Mutating a minibinder against a Marinifilaceae zinc-binding protein

The target was a zinc-binding protein from Marinifilaceae, possibly one domain of a larger chain. The site was a mostly helical surface mixing nonpolar and charged side chains, bordered by loops. All structures and binding outcomes described here were computed rather than measured.

Target sequence: MENKSCTCGSDANKIVMACSGAADVGLISDKVARALKLSGERNMSCLALVGAGIEKSIEGFRTKDLLVIDGCPMACGKKMMEERKIENYKHLVITEQGFKKGESPATDENVKKIFDIAVANY

Starting binder, 66 residues: QYEAEFIMALVSPDSPPSVLRGVYRTFSRMYEQTLEEYRDYPSEEAREELRELREALRRIARYLAA

Predicted complex (target, then binder):
Amino acid sequence: MENKSCTCGSDANKIVMACSGAADVGLISDKVARALKLSGERNMSCLALVGAGIEKSIEGFRTKDLLVIDGCPMACGKKMMEERKIENYKHLVITEQGFKKGESPATDENVKKIFDIAVANY
Amino acid sequence: QYEAEFIMALVSPDSPPSVLRGVYRTFSRMYEQTLEEYRDYPSEEAREELRELREALRRIARYLAA
């Protein structure tokens, strides 16, 4: 059955979720997720659905190509996946890409660096 | 408007063609939706958004042609 409501060109199976937190690297995480959505690379979904234990959403995510973006080693996004036993996901941590929390403003340049990595490698 | 400015700052002629085509499709959809709203409820905000989206679409088309 053709899904006419999805005209953005992204694969419905590919999802990105970002843990944006209050820190600068969290803002980069959020902006990269939005850029992935706007470019049609992935559909953006809300980590809050996982954190709140919305079971129908969680079951849907188990079969998807998930990218979880965390700003820092606290890895709130990863922890939410583990709590709900969602195992098959890709994990991108901003501070593992040469960025430092508190020293990485969410400029267009910094957002682009992570966006390009996400497109090329994930 | 803000979304157009945001994503246009992240792409260039060197961006993967799949990314450029994806952005083009997204802006095309946004343009058609905004045009429909404008026809029903004309506003300066919608007119400005249509102008910005047209400009962004032209820029993406140039990137794809390069």
């Amino acid at each position: 059955m053709e899904n006419k409501s999805c005209t953005c060109g992204s694969d419905a199976n590919k999802i990105v979720m970002a843990c944006s937190g209050a820190a600068d690297v969290g803002l980069i995480s959020d902006k990269v997720a939005r850029a992935l959505k706007l470019s049609g690379e992935r559909n953006m979904s809300c980590l809050a659905l996982v954190g709140a234990g919305i079971e129908k959403s969680i079951e849907g995510f188990r079969t998807k190509d998930l990218l979880v973006i965390d700003g820092c080693p606290m890895a709130c996004g990863k922890k939410m996946m583990e709590e709900r036993k969602i195992e098959n996901y890709k994990h991108l941590v901003i501070t593992e890409q040469g960025f430092k929390k508190g020293e990485s403003p969410a400029t267009d340049e910094n957002v682009k660096k992570i966006f390009d990595i996400a497109v090329a490698n994930y | 408007q803000y979304e157009a400015e945001f994503i246009m700052a992240l792409v260039s002629p060197d961006s993967p063609p799949s990314v450029l085509r994806g952005v083009y499709r997204t802006f095309s959809r946004m343009y058609e939706q905004t045009l429909e709203e404008y026809r029903d409820y004309p506003s300066e905000e919608a007119r400005e958004e249509l102008r910005e989206l047209r400009e962004a679409l032209r820029r993406i088309a140039r990137y794809l042609a390069a």

The binder's first helix placed Glu3, Phe6, Ile7, Ala9 and Leu10 against the target, and its second contributed Val19, Val23 and Thr26. Each round mutated the parent sequence, meaning the best design so far.

Round 1 changed Gly22 to Leu in the second helix, where glycine grazed the target's Leu38 and Ser39. Computed binding went down sharply, and the mutation was dropped. No reliable pose emerged; a bulky side chain probably lacked room where the two proteins came so close.

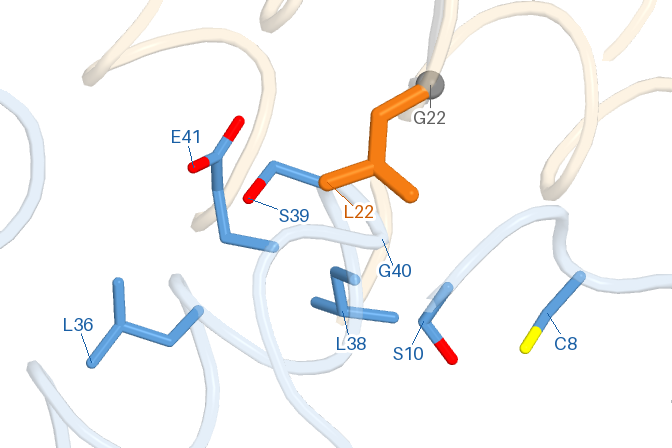
Gly22 to Leu, overlaid on the earlier pose near target Leu38, Ser39 and Gly40, with the old side chain gray, the new orange and target residues blue. Here and below, any dashes link polar atoms that lie close in one sampled model; the text goes by what most predictions agree on, which may be fewer bonds.

In round 2, Ile7 to Met replaced a first-helix residue resting on the target's Ala35 and Leu38. Computed binding went up, and Met7 entered the parent sequence. Methionine kept both contacts and added target Phe115, though binder Val19 lost touch with target Glu41. The longer, unbranched side chain seemed to span more of this nonpolar patch.

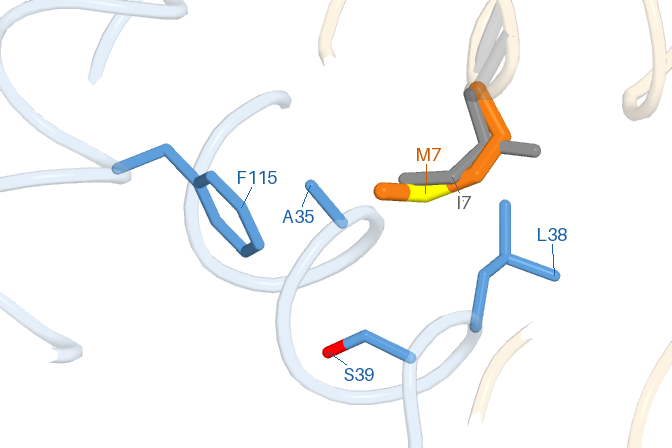
Ile7 to Met with target Ala35, Leu38, Ser39 and Phe115.

Round 3 tried Asp40 to Glu, at a second-helix position with no lasting target contact. Computed binding held level, so Asp40 stayed. Glutamate made no steady contact either, and it preserved the charge.

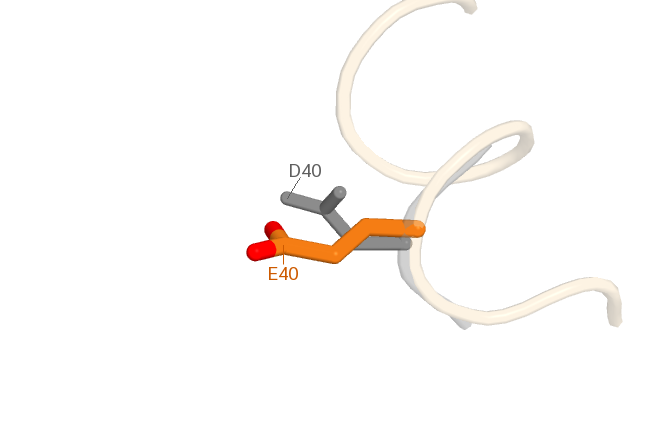
Asp40 to Glu, with the old binder overlaid on the new pose and no target residue near enough to draw.

Round 4 tested Gly22 to Leu alongside Met7, again replacing the glycine that skimmed target Leu38 and Ser39. Computed binding went down, and glycine remained. Leucine lay against target Ser39, Gly40 and Glu41, but the binder shifted. Its Met7 gained target Ser39, its Val19 left target Val119, and its Thr26 abandoned target Leu38 to hydrogen-bond with the Ser39 backbone. Making room for leucine apparently cost more than the new contacts repaid.

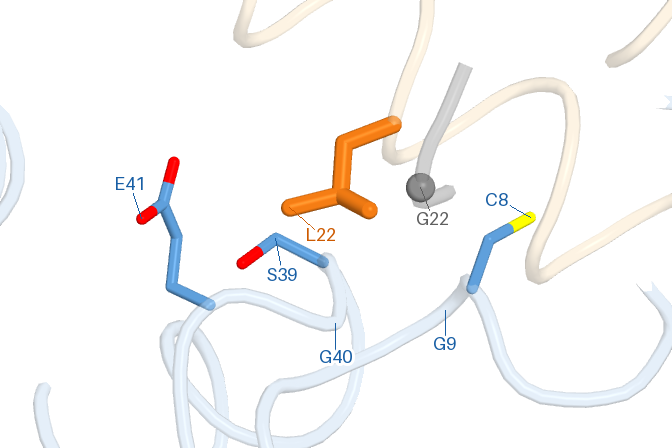
Gly22 to Leu with target Ser39, Gly40 and Glu41.

Arg25 to Ile, in round 5, altered a second-helix residue that brushed the target's Cys8. Computed binding was essentially unchanged, and Arg25 was retained. Isoleucine only grazed target Cys8 and Gly9, suggesting that neither side chain contributed much.

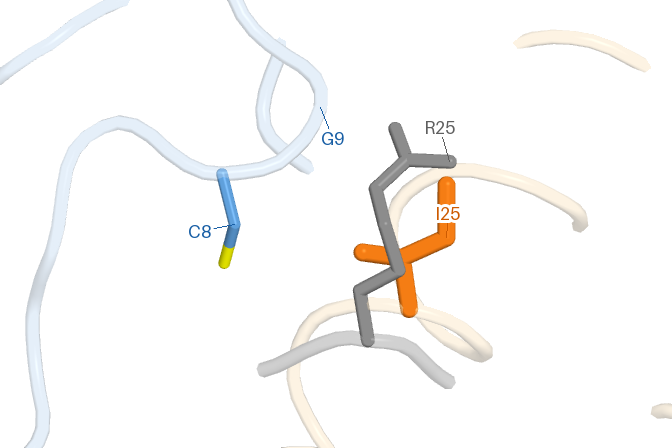
Arg25 to Ile with target Cys8 and Gly9.

Round 6 changed Glu3 to Asp. The glutamate formed a salt bridge with the target's Arg34 and leaned on its Leu38. Computed binding went up, and Asp3 was carried forward. Aspartate made the same contacts, so they did not explain the gain; a shorter side chain may have lost less freedom on pairing.

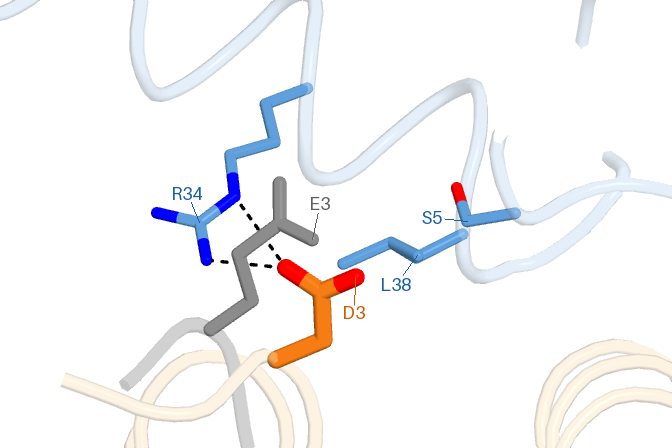
Glu3 to Asp with target Arg34 and Leu38.

In round 7, Leu10 to Glu replaced a residue nestled against the target's Asp108, Val111 and Lys112, with a backbone hydrogen bond to Lys112. A steep drop in computed binding left the parent sequence in place. The variant had no dependable pose. Despite the nearby lysine, a carboxylate probably sat poorly beside nonpolar Val111 and acidic Asp108.

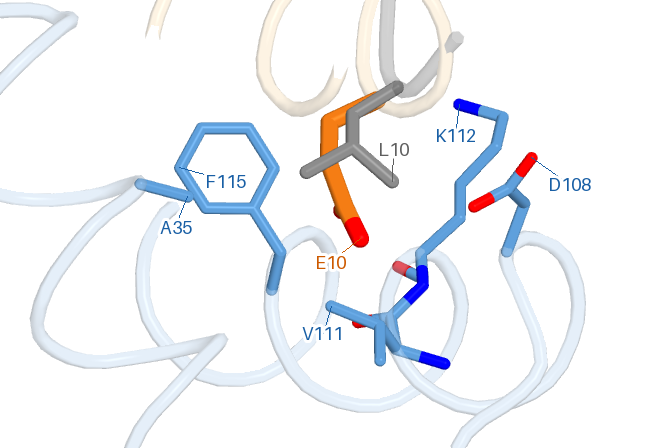
Leu10 to Glu, overlaid on the earlier pose near target Asp108, Val111 and Lys112.

Round 8 took Phe6 to Arg, removing a ring that lay across the target's Lys31, Arg34, Ala35 and Leu38. Computed binding went far down, and Phe6 was kept. Arginine brought its positive charge close to target Lys31. Binder Asp3 lost its salt bridge and its contact with target Leu38, which binder Tyr2 now touched. Repulsion and lost nonpolar packing were the likely causes.

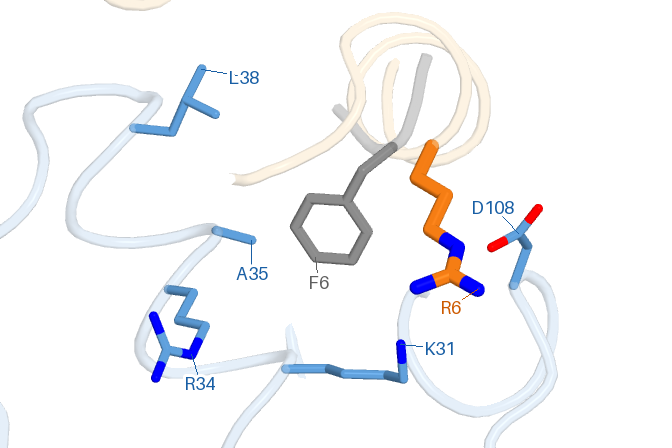
Phe6 to Arg with target Lys31, Arg34, Ala35 and Leu38.

Round 9 combined Ser18 to Arg and Val23 to Thr in the second helix. Serine had only brushed the target's Glu41, while valine rested on its Ser39. Computed binding went up, and both mutations joined the parent sequence. Arg18 lay along target Glu41, formed a salt bridge with it and hydrogen-bonded to the target's Val119 backbone. Thr23 merely grazed target Leu38 and Ser39, while binder Met7 gained Ser39. The arginine's polar contacts offered a plausible explanation, but neither mutation was tested alone.

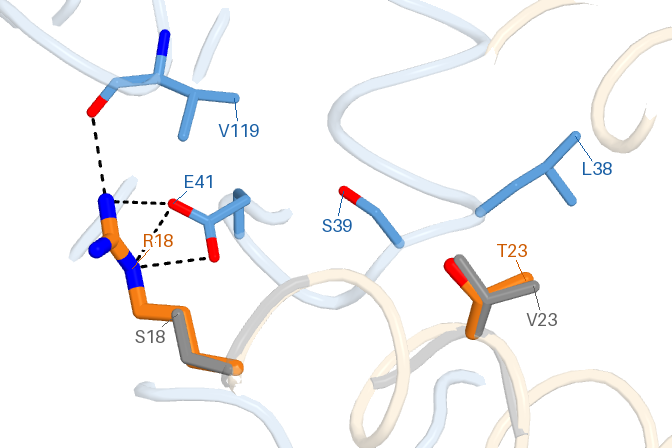
Ser18 to Arg and Val23 to Thr with target Leu38, Ser39, Glu41 and Val119.

Met7 to Leu and Phe27 to Asp came together in round 10. Methionine covered the target's Ala35, Leu38, Ser39 and Phe115, and the second-helix phenylalanine lightly touched Leu38. Computed binding went down heavily, and both were discarded. No trustworthy pose was found. Shorter reach at position 7, or a charge at position 27 disturbing the binder's own packing, could have been responsible.

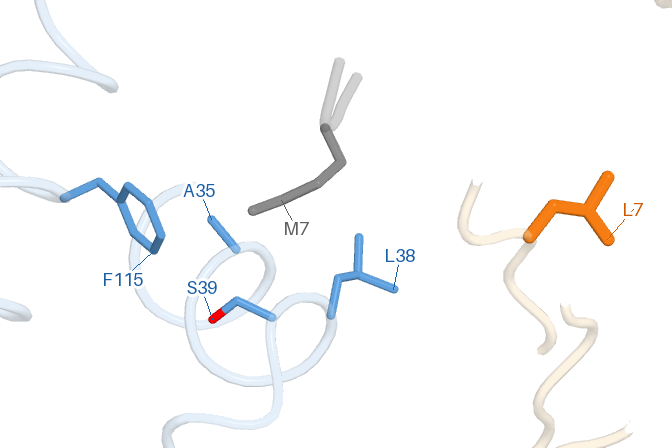
Met7 to Leu, overlaid on the earlier pose near target Ala35, Leu38, Ser39 and Phe115.

Round 11 changed Arg29 to Val, at a second-helix position resting on the target's Cys8. With computed binding about the same, Arg29 stayed. Valine maintained the contact, which apparently needed neither length nor charge.

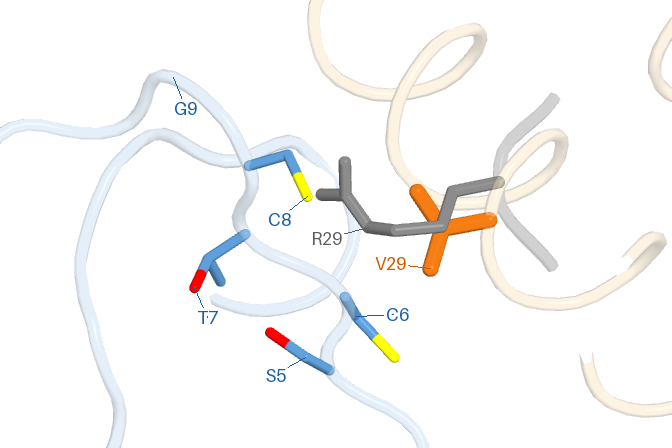
Arg29 to Val with the target loop from Ser5 to Gly9.

Round 12 paired Asp3 to Lys with Thr26 to Ala. Both original residues touched the target's Leu38; aspartate also paired with its Arg34, and threonine hydrogen-bonded to the Leu38 backbone. Computed binding went down a long way, and neither mutation was kept. Both replacements only skimmed Leu38, and both polar links disappeared. Lysine could not pair with arginine, and alanine had no hydroxyl to offer, but their shares of the loss were unresolved.

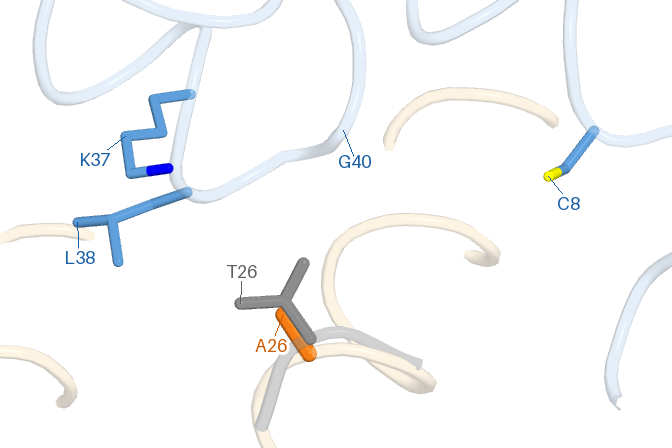
Thr26 to Ala with target Lys37, Leu38 and Gly40.

Round 13 applied Leu10 to Glu to the current parent sequence, in which leucine sat against target Val111 and Lys112. Once more computed binding went down steeply, and Leu10 remained. Again there was no reliable pose, supporting the inference that this spot disfavored a negative charge.

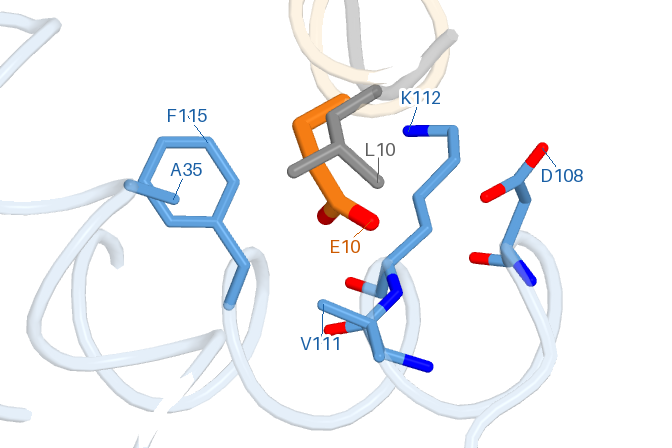
Leu10 to Glu, overlaid on the earlier pose near target Val111, Lys112 and Phe115.

Round 14 introduced Tyr2 to Asp and Phe6 to Leu. The tyrosine, in a loop at the binder's start, grazed target Arg34, while phenylalanine covered target Lys31, Arg34, Ala35 and Leu38. Computed binding hardly moved, and the parent sequence stood. Asp2 made no steady contact, and Leu6 retained only Arg34 and Ala35. Binder Leu10 took over the contact with target Phe115 from Met7. A smaller nonpolar residue seemed tolerable at position 6, at least alongside Asp2.

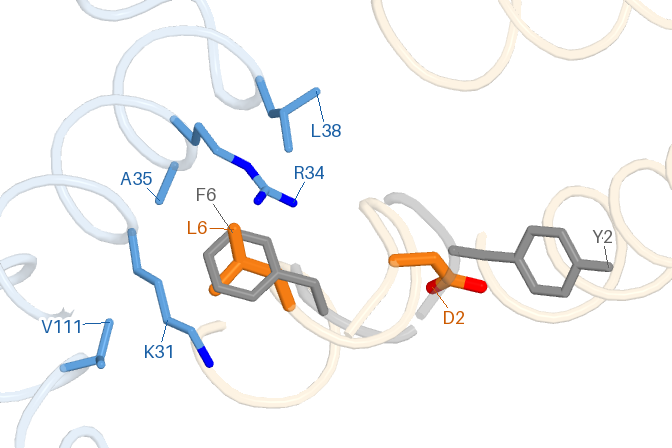
Phe6 to Leu and Tyr2 to Asp with target Lys31, Arg34, Ala35 and Leu38.

In round 15, Asp3 to Thr replaced the acid that paired with target Arg34 and touched target Leu38. Computed binding went down, so aspartate was retained. Threonine held no steady contact. Since it was also short, the result suggested that this position needed its negative charge.

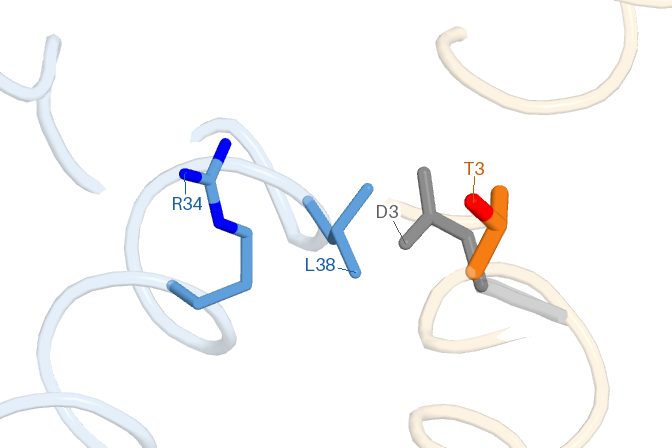
Asp3 to Thr with target Arg34 and Leu38.

Round 16 changed Leu10 to His, where leucine met the target's Val111 and Lys112. Down went computed binding, and the mutation was set aside. Histidine kept both contacts, although binder Met7 lost target Ser39. The polar ring probably suited this surface less well than leucine, though better than charged glutamate.

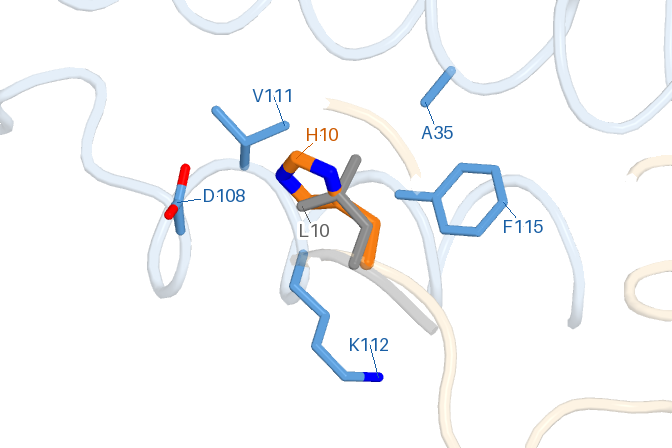
Leu10 to His with target Val111, Lys112 and Phe115.

Round 17 made the mutation Met7 to Ile, replacing the side chain that spanned target Ala35, Leu38, Ser39 and Phe115. Computed binding went down, and Met7 stayed. Isoleucine reached only Ala35 and Leu38, which agreed with round 2 in suggesting that methionine's length mattered.

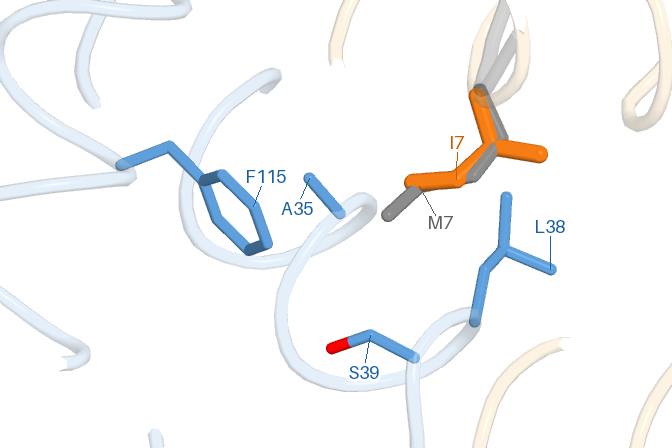
Met7 to Ile with target Ala35, Leu38, Ser39 and Phe115.

Thr26 to Tyr, in round 18, replaced the residue that touched target Leu38 and hydrogen-bonded to its backbone. Computed binding went down, leaving Thr26 in place. Tyrosine lay against target Lys37 and Leu38 but lacked the hydrogen bond, presumably because its hydroxyl extended too far from the helix.

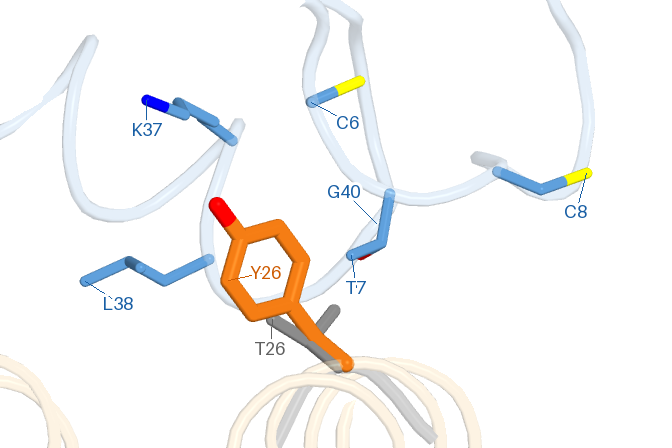
Thr26 to Tyr with target Lys37, Leu38 and Gly40.

The best design overall came from round 9 and carried Glu3 to Asp, Ile7 to Met, Ser18 to Arg and Val23 to Thr. Its computed binding was far above that of the start, and its interface was predicted with confidence.

Final sequence: QYDAEFMMALVSPDSPPRVLRGTYRTFSRMYEQTLEEYRDYPSEEAREELRELREALRRIARYLAA

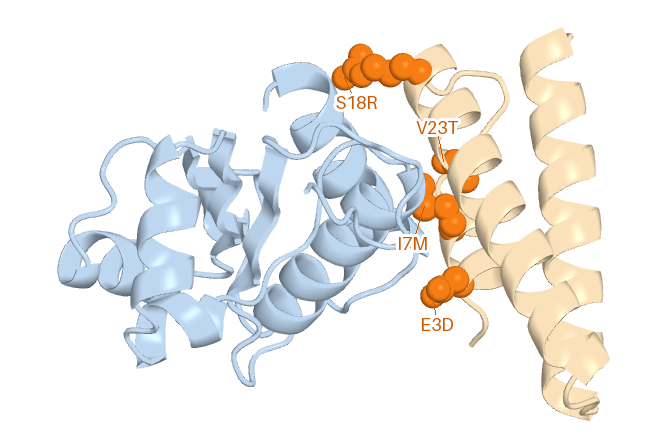
The final complex, with the target pale blue, the binder pale orange and side chains differing from the start as orange spheres.

The predictions favored a nonpolar center on the binder's first helix: phenylalanine, or possibly leucine, at position 6 over target Arg34 and Ala35; methionine at 7, reaching from target Leu38 to Phe115; and leucine at 10 against target Val111 and Lys112. Binder Ala9 on target Asp108 and binder Val19 on target Glu41, Phe115 and Val119 extended the interface but were never varied.

Around that center, the predictions favored a short acid at position 3 for target Arg34, threonine at 26 for the target's Leu38 backbone, and arginine at 18 for target Glu41, the last tested only together with Thr23. Positions 25, 29 and 40 were indifferent to the substitutions tried. Computed binding argued against bulk at 22 or 26, positive charge at 6, polar or acidic residues at 10, a shorter branched side chain at 7, and loss of the acid at 3.